# A minibinder for a Mesorhizobium NAD-binding domain

The target is a 3-hydroxyacyl-CoA dehydrogenase NAD-binding domain-containing protein from an unclassified Mesorhizobium.

Target sequence: MRIACIGTGAIGANWVAMFITGTHEVTAWESDAGLAGSSIGRLDRYEPQLRELQMPTVRSRLRLCVSLGEAVAEAELVQENAPEQIDLKRALVREIASLAPLDSIIASSTSGLLPADIASDIPNPGRLLVAHPFFPPHLRDRRHT

Starting binder: PSKAEMRRRQIEMARFIAVKHHRRTTRLMRRLEELERQLREVRAAGRSEASRRERRMLEHKISVIEDQIEAAGGGVRIELAD

Co-folded model of the target and the binder:
């Protein structure tokens, strides 16, 4: 499966790590140059633990893209990890919908925004689902720092 | 794509994501709960040197499991837009 991960902050890098433990081809893109630059370091942090779990990552399945369009062009699934702000997520989802295949599914990592509100301005809002990761309470604080 | 086709793809992708998270985290979460139960029992049992050593060992094991849960992506909640 071809999977695009959009946003490579703490949550997004974790989605990338999870997907590259399988047979999937993963593209990633991040608009913030600082977060883009730190994404490899975040993956380096997860790999020893995933290896201990018998889920080794395969970095050759990951391609870091220079544009959103490149990342989503052939994606079957687009995992969206923008900041938890409705205006940013709606704008990004609108852009993804215009650039990705029409039959691609868009998964948002939102914890508190409604799927209908995020997808309100795209032509086929049924493409969107919410896939919200959750952790034990003190891990939750750690992931948001 | 028709509405029905899009709904089938949406459900298929939701299942894919849920299965990936469930396989990785269910075992770890159960192990964490078990270790936390053991730690509570050791804390209730007293303050001997053996008890303090066992508490530190359990706290270390809990920390390792928590790092593994973080790396594995935690649990996931799925909501469909419909």
């Amino acid at each position: 499966m071809r999977i695009a991960c959009i946003g490579t902050g703490a949550i997004g890098a974790n989605w990338v790590a999870m997907f590259i433990t399988g047979t999937h081809e993963v593209t990633a893109w991040e608009s913030d140059a600082g977060l883009a630059g730190s994404s490899i370091g975040r993956l380096d942090r997860y790999e020893p633990q995933l290896r201990e779990l018998q889920m080794p990552t395969v970095r050759s399945r990951l391609r870091l893209c220079v544009s959103l369009g490149e990342a989503v062009a052939e994606a079957e699934l687009v995992q969206e990890n923008a900041p938890e702000q409705i205006d940013l997520k709606r704008a990004l989802v609108r852009e993804i919908a215009s650039l990705a295949p029409l039959d691609s599914i868009i998964a948002s990592s939102t914890s508190g925004l409604l799927p209908a509100d995020i997808a309100s301005d795209i032509p086929n809002p049924g493409r969107l689902l919410v896939a919200h990761p959750f952790f034990p309470p003190h891990l939750r604080d750690r992931r948001h720092t | 794509p028709s509405k029905a086709e899009m709904r089938r793809r949406q459900i298929e992708m939701a299942r894919f994501i849920a299965v990936k998270h469930h396989r990785r985290t269910t075992r770890l979460m159960r192990r964490l709960e078990e270790l936390e139960r053991q730690l509570r029992e050791v804390r209730a049992a007293g303050r001997s040197e053996a008890s303090r050593r066992e508490r530190r060992m359990l706290e270390h094991k809990i920390s390792v499991i928590e790092d593994q849960i973080e790396a594995a992506g935690g649990g996931v909640r799925i909501e469909l837009a419909d």

Every structure and binding effect described here is a computational prediction, not a measurement.

## The binder's two helices and its strand

Where do Glu66Met and Ala72Pro, both in the binder's second helix, put the starting design: stronger binder, weaker binder or no change?

Prediction: weaker binder. Glu66 hydrogen-bonds to target His138 and rests against target Leu139; methionine gives up both and lies against target Arg143. Pro72 gains a backbone hydrogen bond to target Asn14 as binder Glu70 loses one. The missing His138 bond or proline's strain on a helix could be responsible. The starting design remains the current lead.

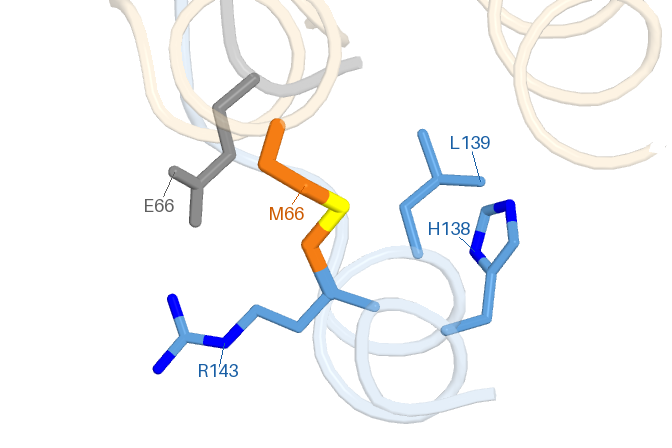
Glu66Met beside target His138, Leu139 and Arg143, with the old side chain gray, the new one orange and target residues blue. These views use one predicted model apiece and draw its polar contacts as dashes; the text counts only contacts that most of the models share.

Is a mutant with Phe16Thr in the first helix and Leu80Ile in the strand better, worse or tied?

Prediction: far worse. Phe16 fills a largely hydrophobic patch made of target Met1, Ile3, Phe19, His24 and Leu77, while the small threonine reaches only Met1. Ile80 mostly loses leucine's contact with target Leu129, and binder Ala81 loses its backbone hydrogen bond to target Leu128. Either swap could contribute.

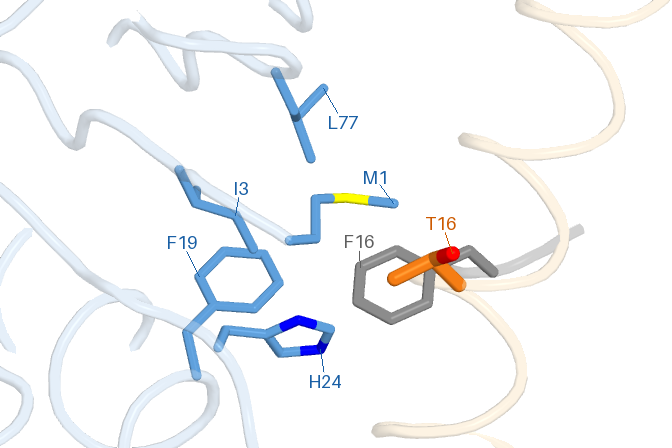
Phe16Thr with target Met1, Ile3, Phe19, His24 and Leu77.

What verdict describes the effect of Phe16His together with the strand swap Glu79Arg?

Prediction: decline. Histidine is aromatic, but smaller and more polar than phenylalanine, and it only grazes target Met1. Arg79 preserves the backbone bond to target Val130, though Ala81 again loses its bond. Both position 16 mutants vacate the same patch, suggesting a need for a large hydrophobic side chain, although neither swap is tested alone.

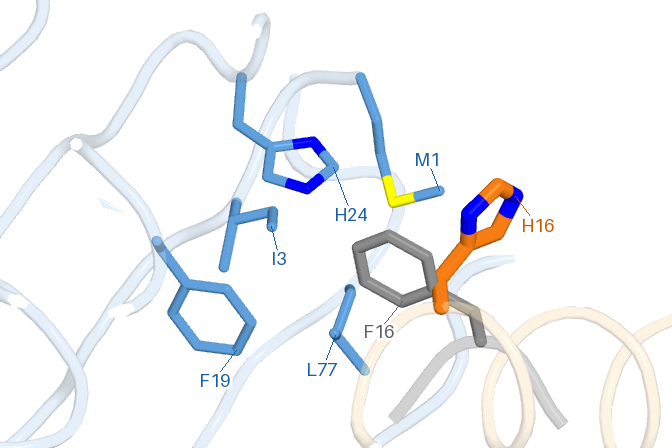
Phe16His with target Met1, Ile3, Phe19, His24 and Leu77.

What is your call on Met29Phe in the first helix: keep, cut or indifferent?

Prediction: keep; binding improves. Methionine lies against target Pro136. Phenylalanine meets target Phe134 instead, while binder Glu66 picks up the Pro136 contact. A rigid ring plausibly covers this nonpolar loop better than a flexible chain does. This mutant becomes the current lead.

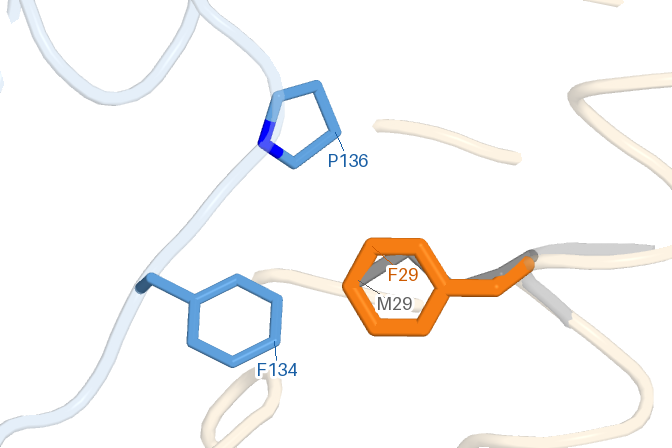
Met29Phe near target Phe134 and Pro136.

Does Gln68Trp, in the second helix, give a stronger binder, a weaker binder or no change?

Prediction: weaker binder. Glutamine touches target Leu53, whereas tryptophan reaches target Ala17, Tyr46 and Leu50. Elsewhere, binder Phe29 trades target Phe134 for Leu139, and binder Leu32 leaves target Pro136. The new neighbors suit a hydrophobic residue, so the ring may simply be too bulky.

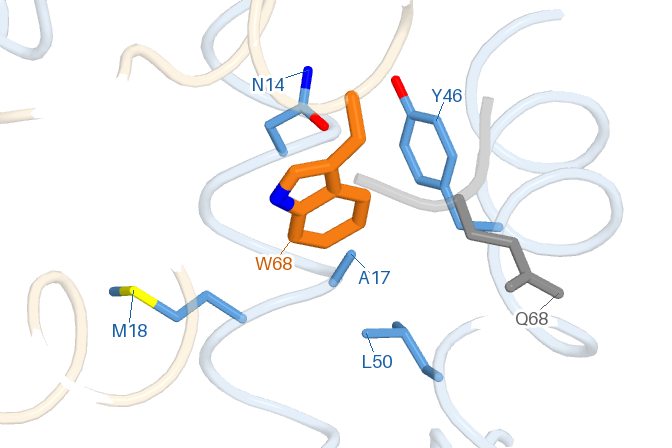
Gln68Trp with target Asn14, Ala17, Met18, Tyr46 and Leu50, the old binder overlaid on the new pose.

How would you tag His21Ile in the first helix plus Asp82Ser at the binder's tail: better, worse or tie?

Prediction: far worse. His21 nestles against target Trp15 and Met18, while Asp82 hardly reaches target Gly126. The mutant cannot be placed reliably on the target, so its contacts are unknown. Losing the histidine's flat, polar ring is the likelier cause, but that is an inference from the old contacts alone.

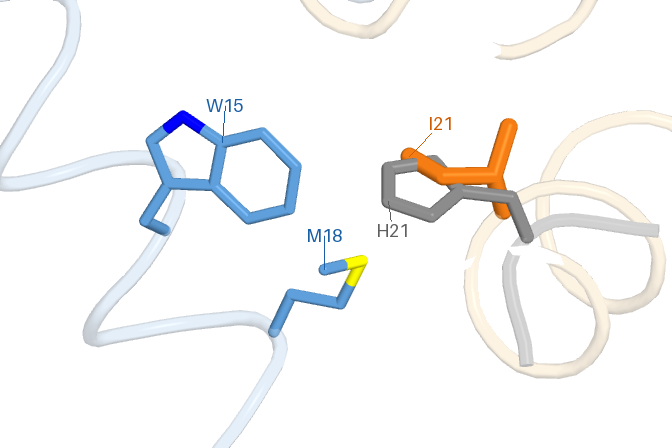
His21Ile with target Trp15 and Met18.

## The first helix and its neighbors

What does Arg9Lys, early in the first helix, do to binding?

Prediction: decline. Arginine forms a salt bridge with target Asp103 and lies against it and target Ile105. Lysine keeps the bridge and the Ile105 contact, and hydrogen-bonds to the Asp103 backbone. It loses some packing against Asp103, but such similar contacts do not clearly explain the drop.

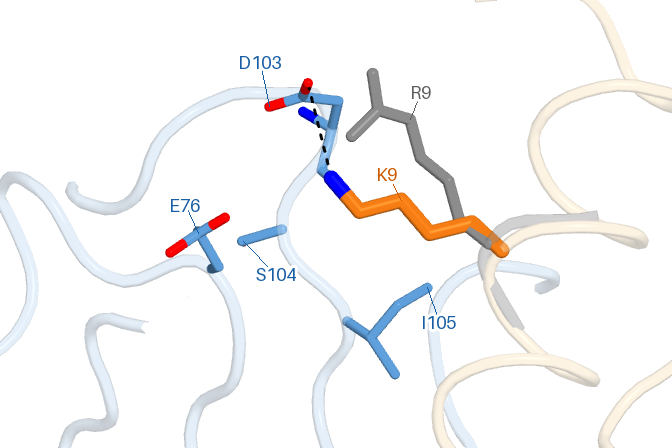
Arg9Lys among target Glu76, Asp103, Ser104 and Ile105.

Would you keep, cut or be indifferent to Arg24Thr in the first helix with Ile78Trp in the strand?

Prediction: cut; binding worsens greatly. Thr24 still touches target Met18 and Met55 but lacks arginine's hydrogen bond to target Thr21. Ile78 sits against target Ala131, which tryptophan only brushes. Binder Gln10, Phe29 and Leu32 also lose packing. A bulky ring may fit poorly where a β-branched residue suited the strand, though the two swaps cannot be separated.

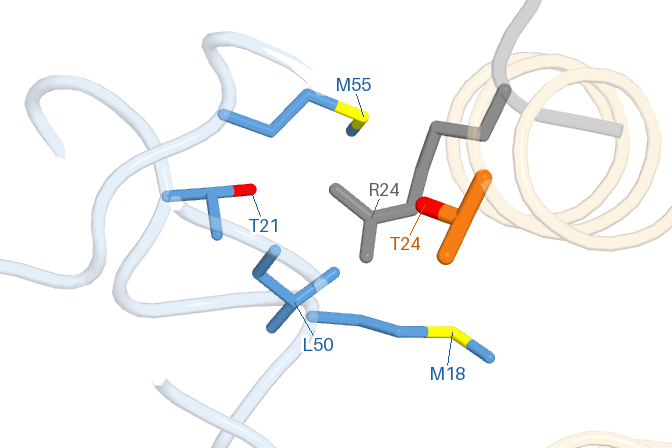
Arg24Thr with target Met18, Thr21, Leu50 and Met55.

Which bin takes the second-helix pair Ser63Asp and Gln68Ile: stronger, weaker or no change?

Prediction: stronger binder. Ser63 has no lasting target contact, and aspartate brings a negative charge just within reach of target Arg45. Position 68 moves from target Leu53 to Tyr46 and Leu50. Binder Arg24 switches its hydrogen bond from target Thr21 to Asn14, and binder Arg27 bonds to the target Leu53 backbone.

Phe29 and Leu32 lose the same contacts as with Gln68Trp, so those losses alone cannot explain that mutant's decline. Compact isoleucine may fit where tryptophan crowds, although Asp63 could also help. Both swaps join Met29Phe in the current lead.

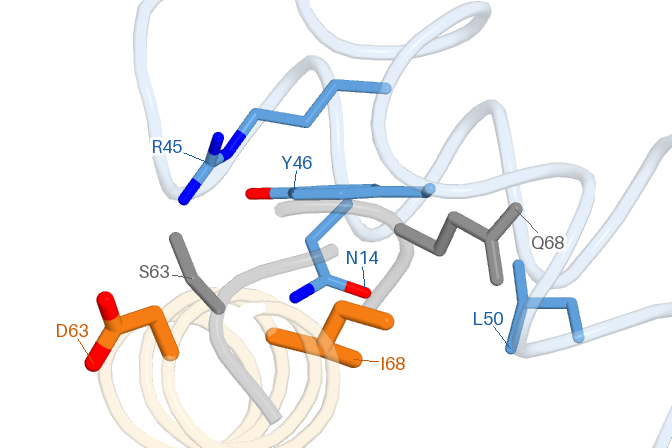
Gln68Ile and Ser63Asp with target Asn14, Arg45, Tyr46 and Leu50, the old binder overlaid on the new pose.

Are Met6Ile and Arg15Glu, both in the first helix, together better, worse or a tie?

Prediction: tie. Isoleucine retains methionine's contacts with target Asp103 and Arg127 and adds target Gly126, so either nonpolar chain seems adequate against these loops and turns. Position 15 makes no steady target contact with either charge. The current lead stands.

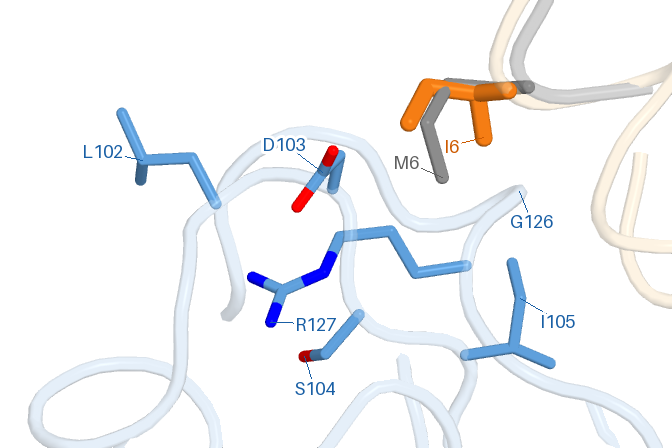
Met6Ile beside target Leu102, Asp103, Ser104, Ile105, Gly126 and Arg127.

Which verdict sums up the effect of Met13Ser in the first helix?

Prediction: none. Methionine spans target Met1, Glu76, Leu77 and Ile105, and little serine keeps only Ile105. The contacts do not explain why this costs so little; a well-packed side chain is not necessarily an essential one. Met13 stays.

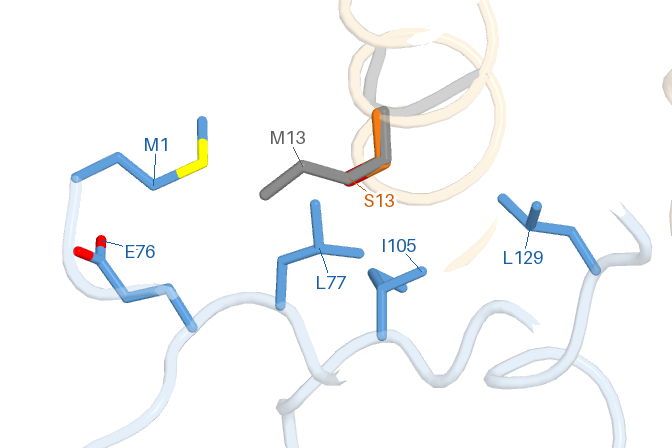
Met13Ser with target Met1, Glu76, Leu77, Ile105 and Leu129.

Keep, cut or indifferent: what about Met6Ile paired with Ile65Val in the second helix?

Prediction: indifferent; binding is flat. Ile6 again adds target Gly126 to the existing contacts. Valine is a carbon shorter than isoleucine yet still reaches target Gln49, so that carbon appears dispensable. Neither swap is adopted here.

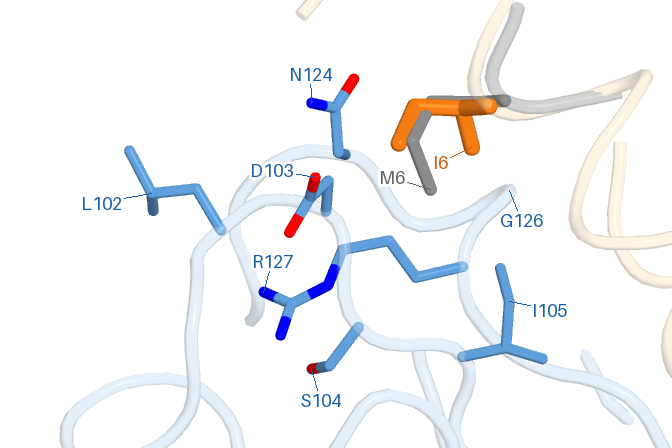
Met6Ile with target Leu102, Asp103, Ser104, Ile105, Asn124, Gly126 and Arg127.

Does Arg15Glu on its own make a stronger binder, a weaker one or no difference?

Prediction: no change. Neither side chain engages the target consistently, which probably explains why reversing the charge is tolerated. Binder Phe29 loses a contact with target Arg142 at no apparent cost.

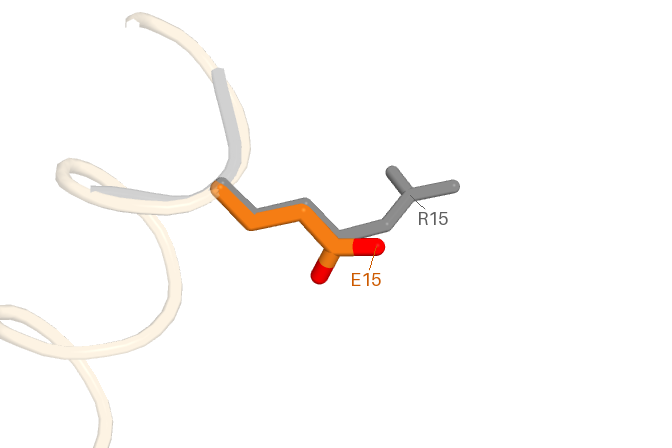
Arg15Glu, with no target residue near enough to draw.

## The ends of the strand and the helical faces

Which tag fits Gly73Leu and Ala81Gly, in the loops on either side of the binder's strand: better, worse or tie?

Prediction: far worse. Gly73 only skims target Pro133, Phe134 and Phe135; leucine presses against them and adds a backbone hydrogen bond to Phe135. Gly81 keeps alanine's backbone bond to target Leu128 but loses its packing there, and binder Gln10 leaves target Leu129. Perhaps the turn needs glycine's freedom at 73, or glycine at 81 loosens the strand's end. Here added contacts do not mean better predicted binding.

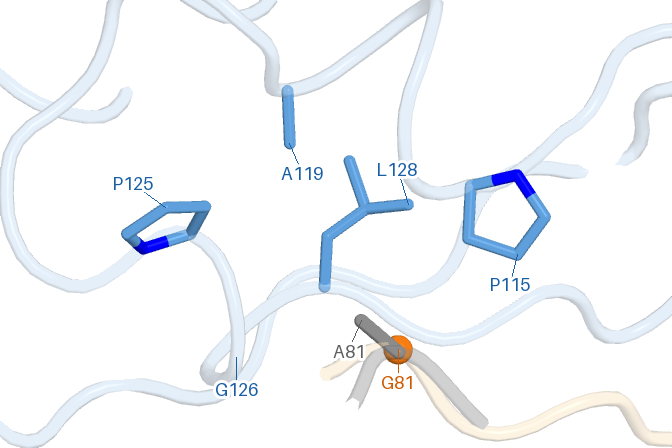
Ala81Gly with target Pro115, Ala119, Pro125, Gly126 and Leu128.

What is the consequence of Met6Ile alone?

Prediction: none. Isoleucine keeps target Asp103 and Arg127 and adds target Asn124 and Gly126, while binder Arg27 loses its bond to the target Leu53 backbone. As in the paired mutants, a wider footprint here brings no predicted benefit.

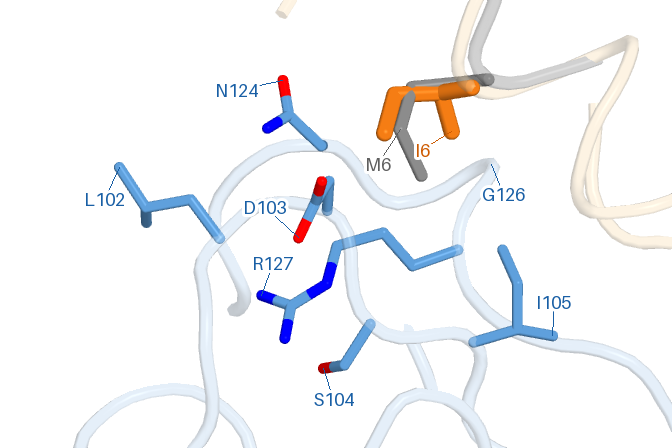
Met6Ile with target Leu102, Asp103, Ser104, Ile105, Asn124, Gly126 and Arg127.

What is the verdict on Glu33Thr in the first helix: keep, cut or indifferent?

Prediction: indifferent; binding holds level. Glutamate is only marginally in touch with target Arg142. Threonine's hydroxyl hydrogen-bonds to that arginine, while binder Phe29 loses contact with it. The gain and loss may offset each other, and Glu33 stays.

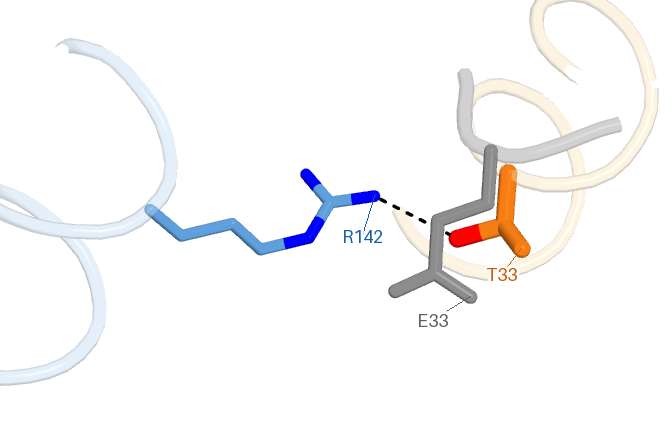
Glu33Thr beside target Arg142.

Where would you sort the first-helix pair Arg9Lys and Arg27Met: stronger, weaker or no change?

Prediction: no change. Lys9 again preserves the salt bridge to target Asp103. Met27 still rests on target Met55 but cannot make arginine's hydrogen bond to the target Leu53 backbone, and binder Leu28 leaves Leu53. Arg9Lys alone weakened predicted binding in an earlier lead, so either Met27 compensates or the penalty depends on the background.

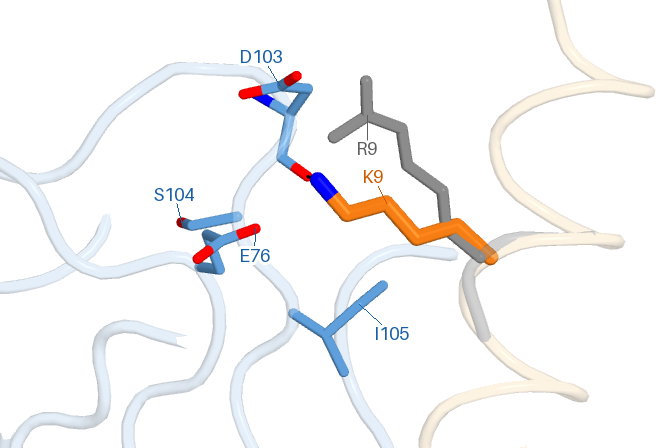
Arg9Lys with target Glu76, Asp103, Ser104 and Ile105.

Is Glu36Ser in the first helix, with Glu79Val in the strand, better, worse or tied?

Prediction: tie. Serine gives up Glu36's salt bridge to target Arg142 and just grazes target Thr145. Valine, well suited to strands, keeps the target Pro115 contact and the backbone bond to target Val130, and now also packs against Val130. The swaps may cancel, or each may matter little. Neither is carried forward.

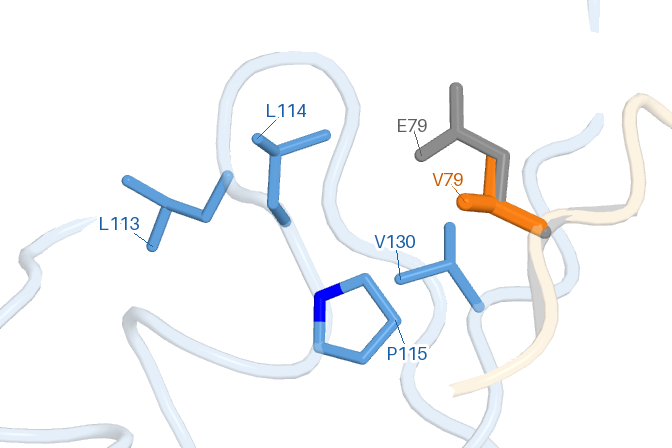
Glu79Val with target Leu113, Leu114, Pro115 and Val130.

What verdict captures Arg31Gly in the first helix combined with Ile65Val in the second?

Prediction: improvement. Glycine loses Arg31's salt bridge to target Glu52 and most of its contact with target Leu53, while Val65 stays against target Gln49. Binder Arg27 shifts its hydrogen bond to the target Gln54 backbone, and binder Leu28 moves from Leu53 to target Met55. Binder Glu70 also loses a salt bridge to target Arg143.

Ile65Val was neutral alongside Met6Ile, which points toward Arg31Gly or the combination, though Gly31 is never tested alone. Removing a long side chain may let the helix settle differently. Both swaps enter the current lead.

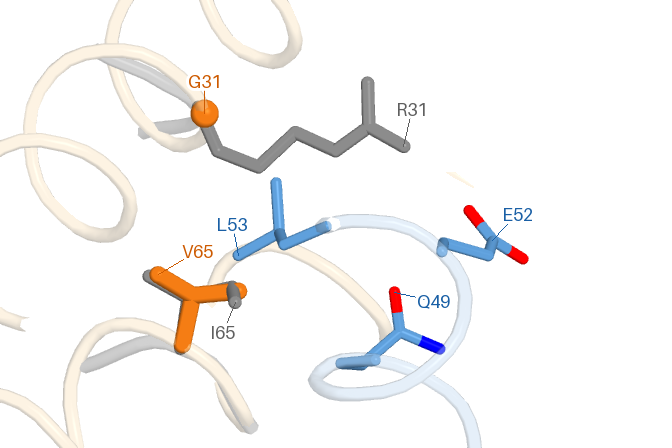
Arg31Gly and Ile65Val with target Gln49, Glu52 and Leu53.

## The whole interface

The best design overall carries Met29Phe, Arg31Gly, Ser63Asp, Ile65Val and Gln68Ile. It is predicted to bind far better than the starting design, and its interface is modelled with confidence.

Final binder: PSKAEMRRRQIEMARFIAVKHHRRTTRLFRGLEELERQLREVRAAGRSEASRRERRMLEHKIDVVEDIIEAAGGGVRIELAD

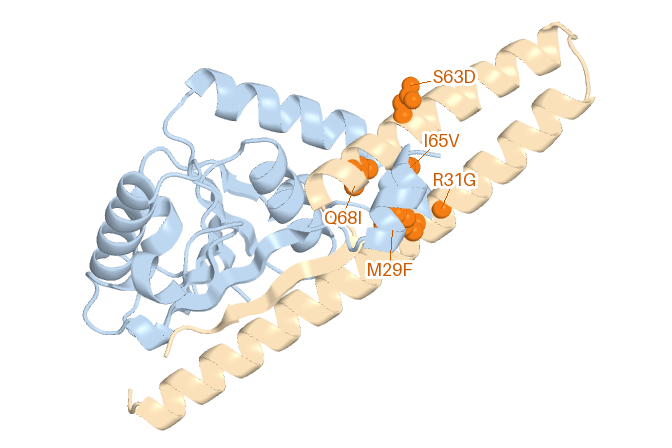
The final complex, target pale blue and binder pale orange, with side chains that differ from the start shown as orange spheres.

So what does this target want? The predictions favor a binder strand that pairs, backbone to backbone, with target Leu128, Val130, His132 and Phe134. They favor keeping the strand's aliphatic Ile78 and Leu80, along with the flanking Gly73 and Ala81, although each was changed only in a double mutant.

Along the first helix, they favor a large hydrophobic ring at 16 for the patch around target Ile3 and Phe19, and histidine at 21 against target Trp15 and Met18. Arginine is the safer choice at 9 and 24, where it can combine packing with polar bonds. These preferences, except at 9, also rest on paired swaps. Phenylalanine at 29 helps on its own, though it ends up against target Leu139 rather than Phe134.

On the second helix, the predictions favor a medium-sized hydrophobic residue at 68 against target Tyr46 and Leu50, accompanied by Asp63. Glycine at 31 with valine at 65 is also favored, despite the salt bridges lost. Binder positions 6, 13, 15 and 33 tolerate the swaps tried.

The predictions argue against tryptophan at 68 and, less directly, against tryptophan at 78, small or polar residues at 16, and the pairing of Met66 with Pro72. Above all, they favor side chains that fit over those that merely touch more of the target.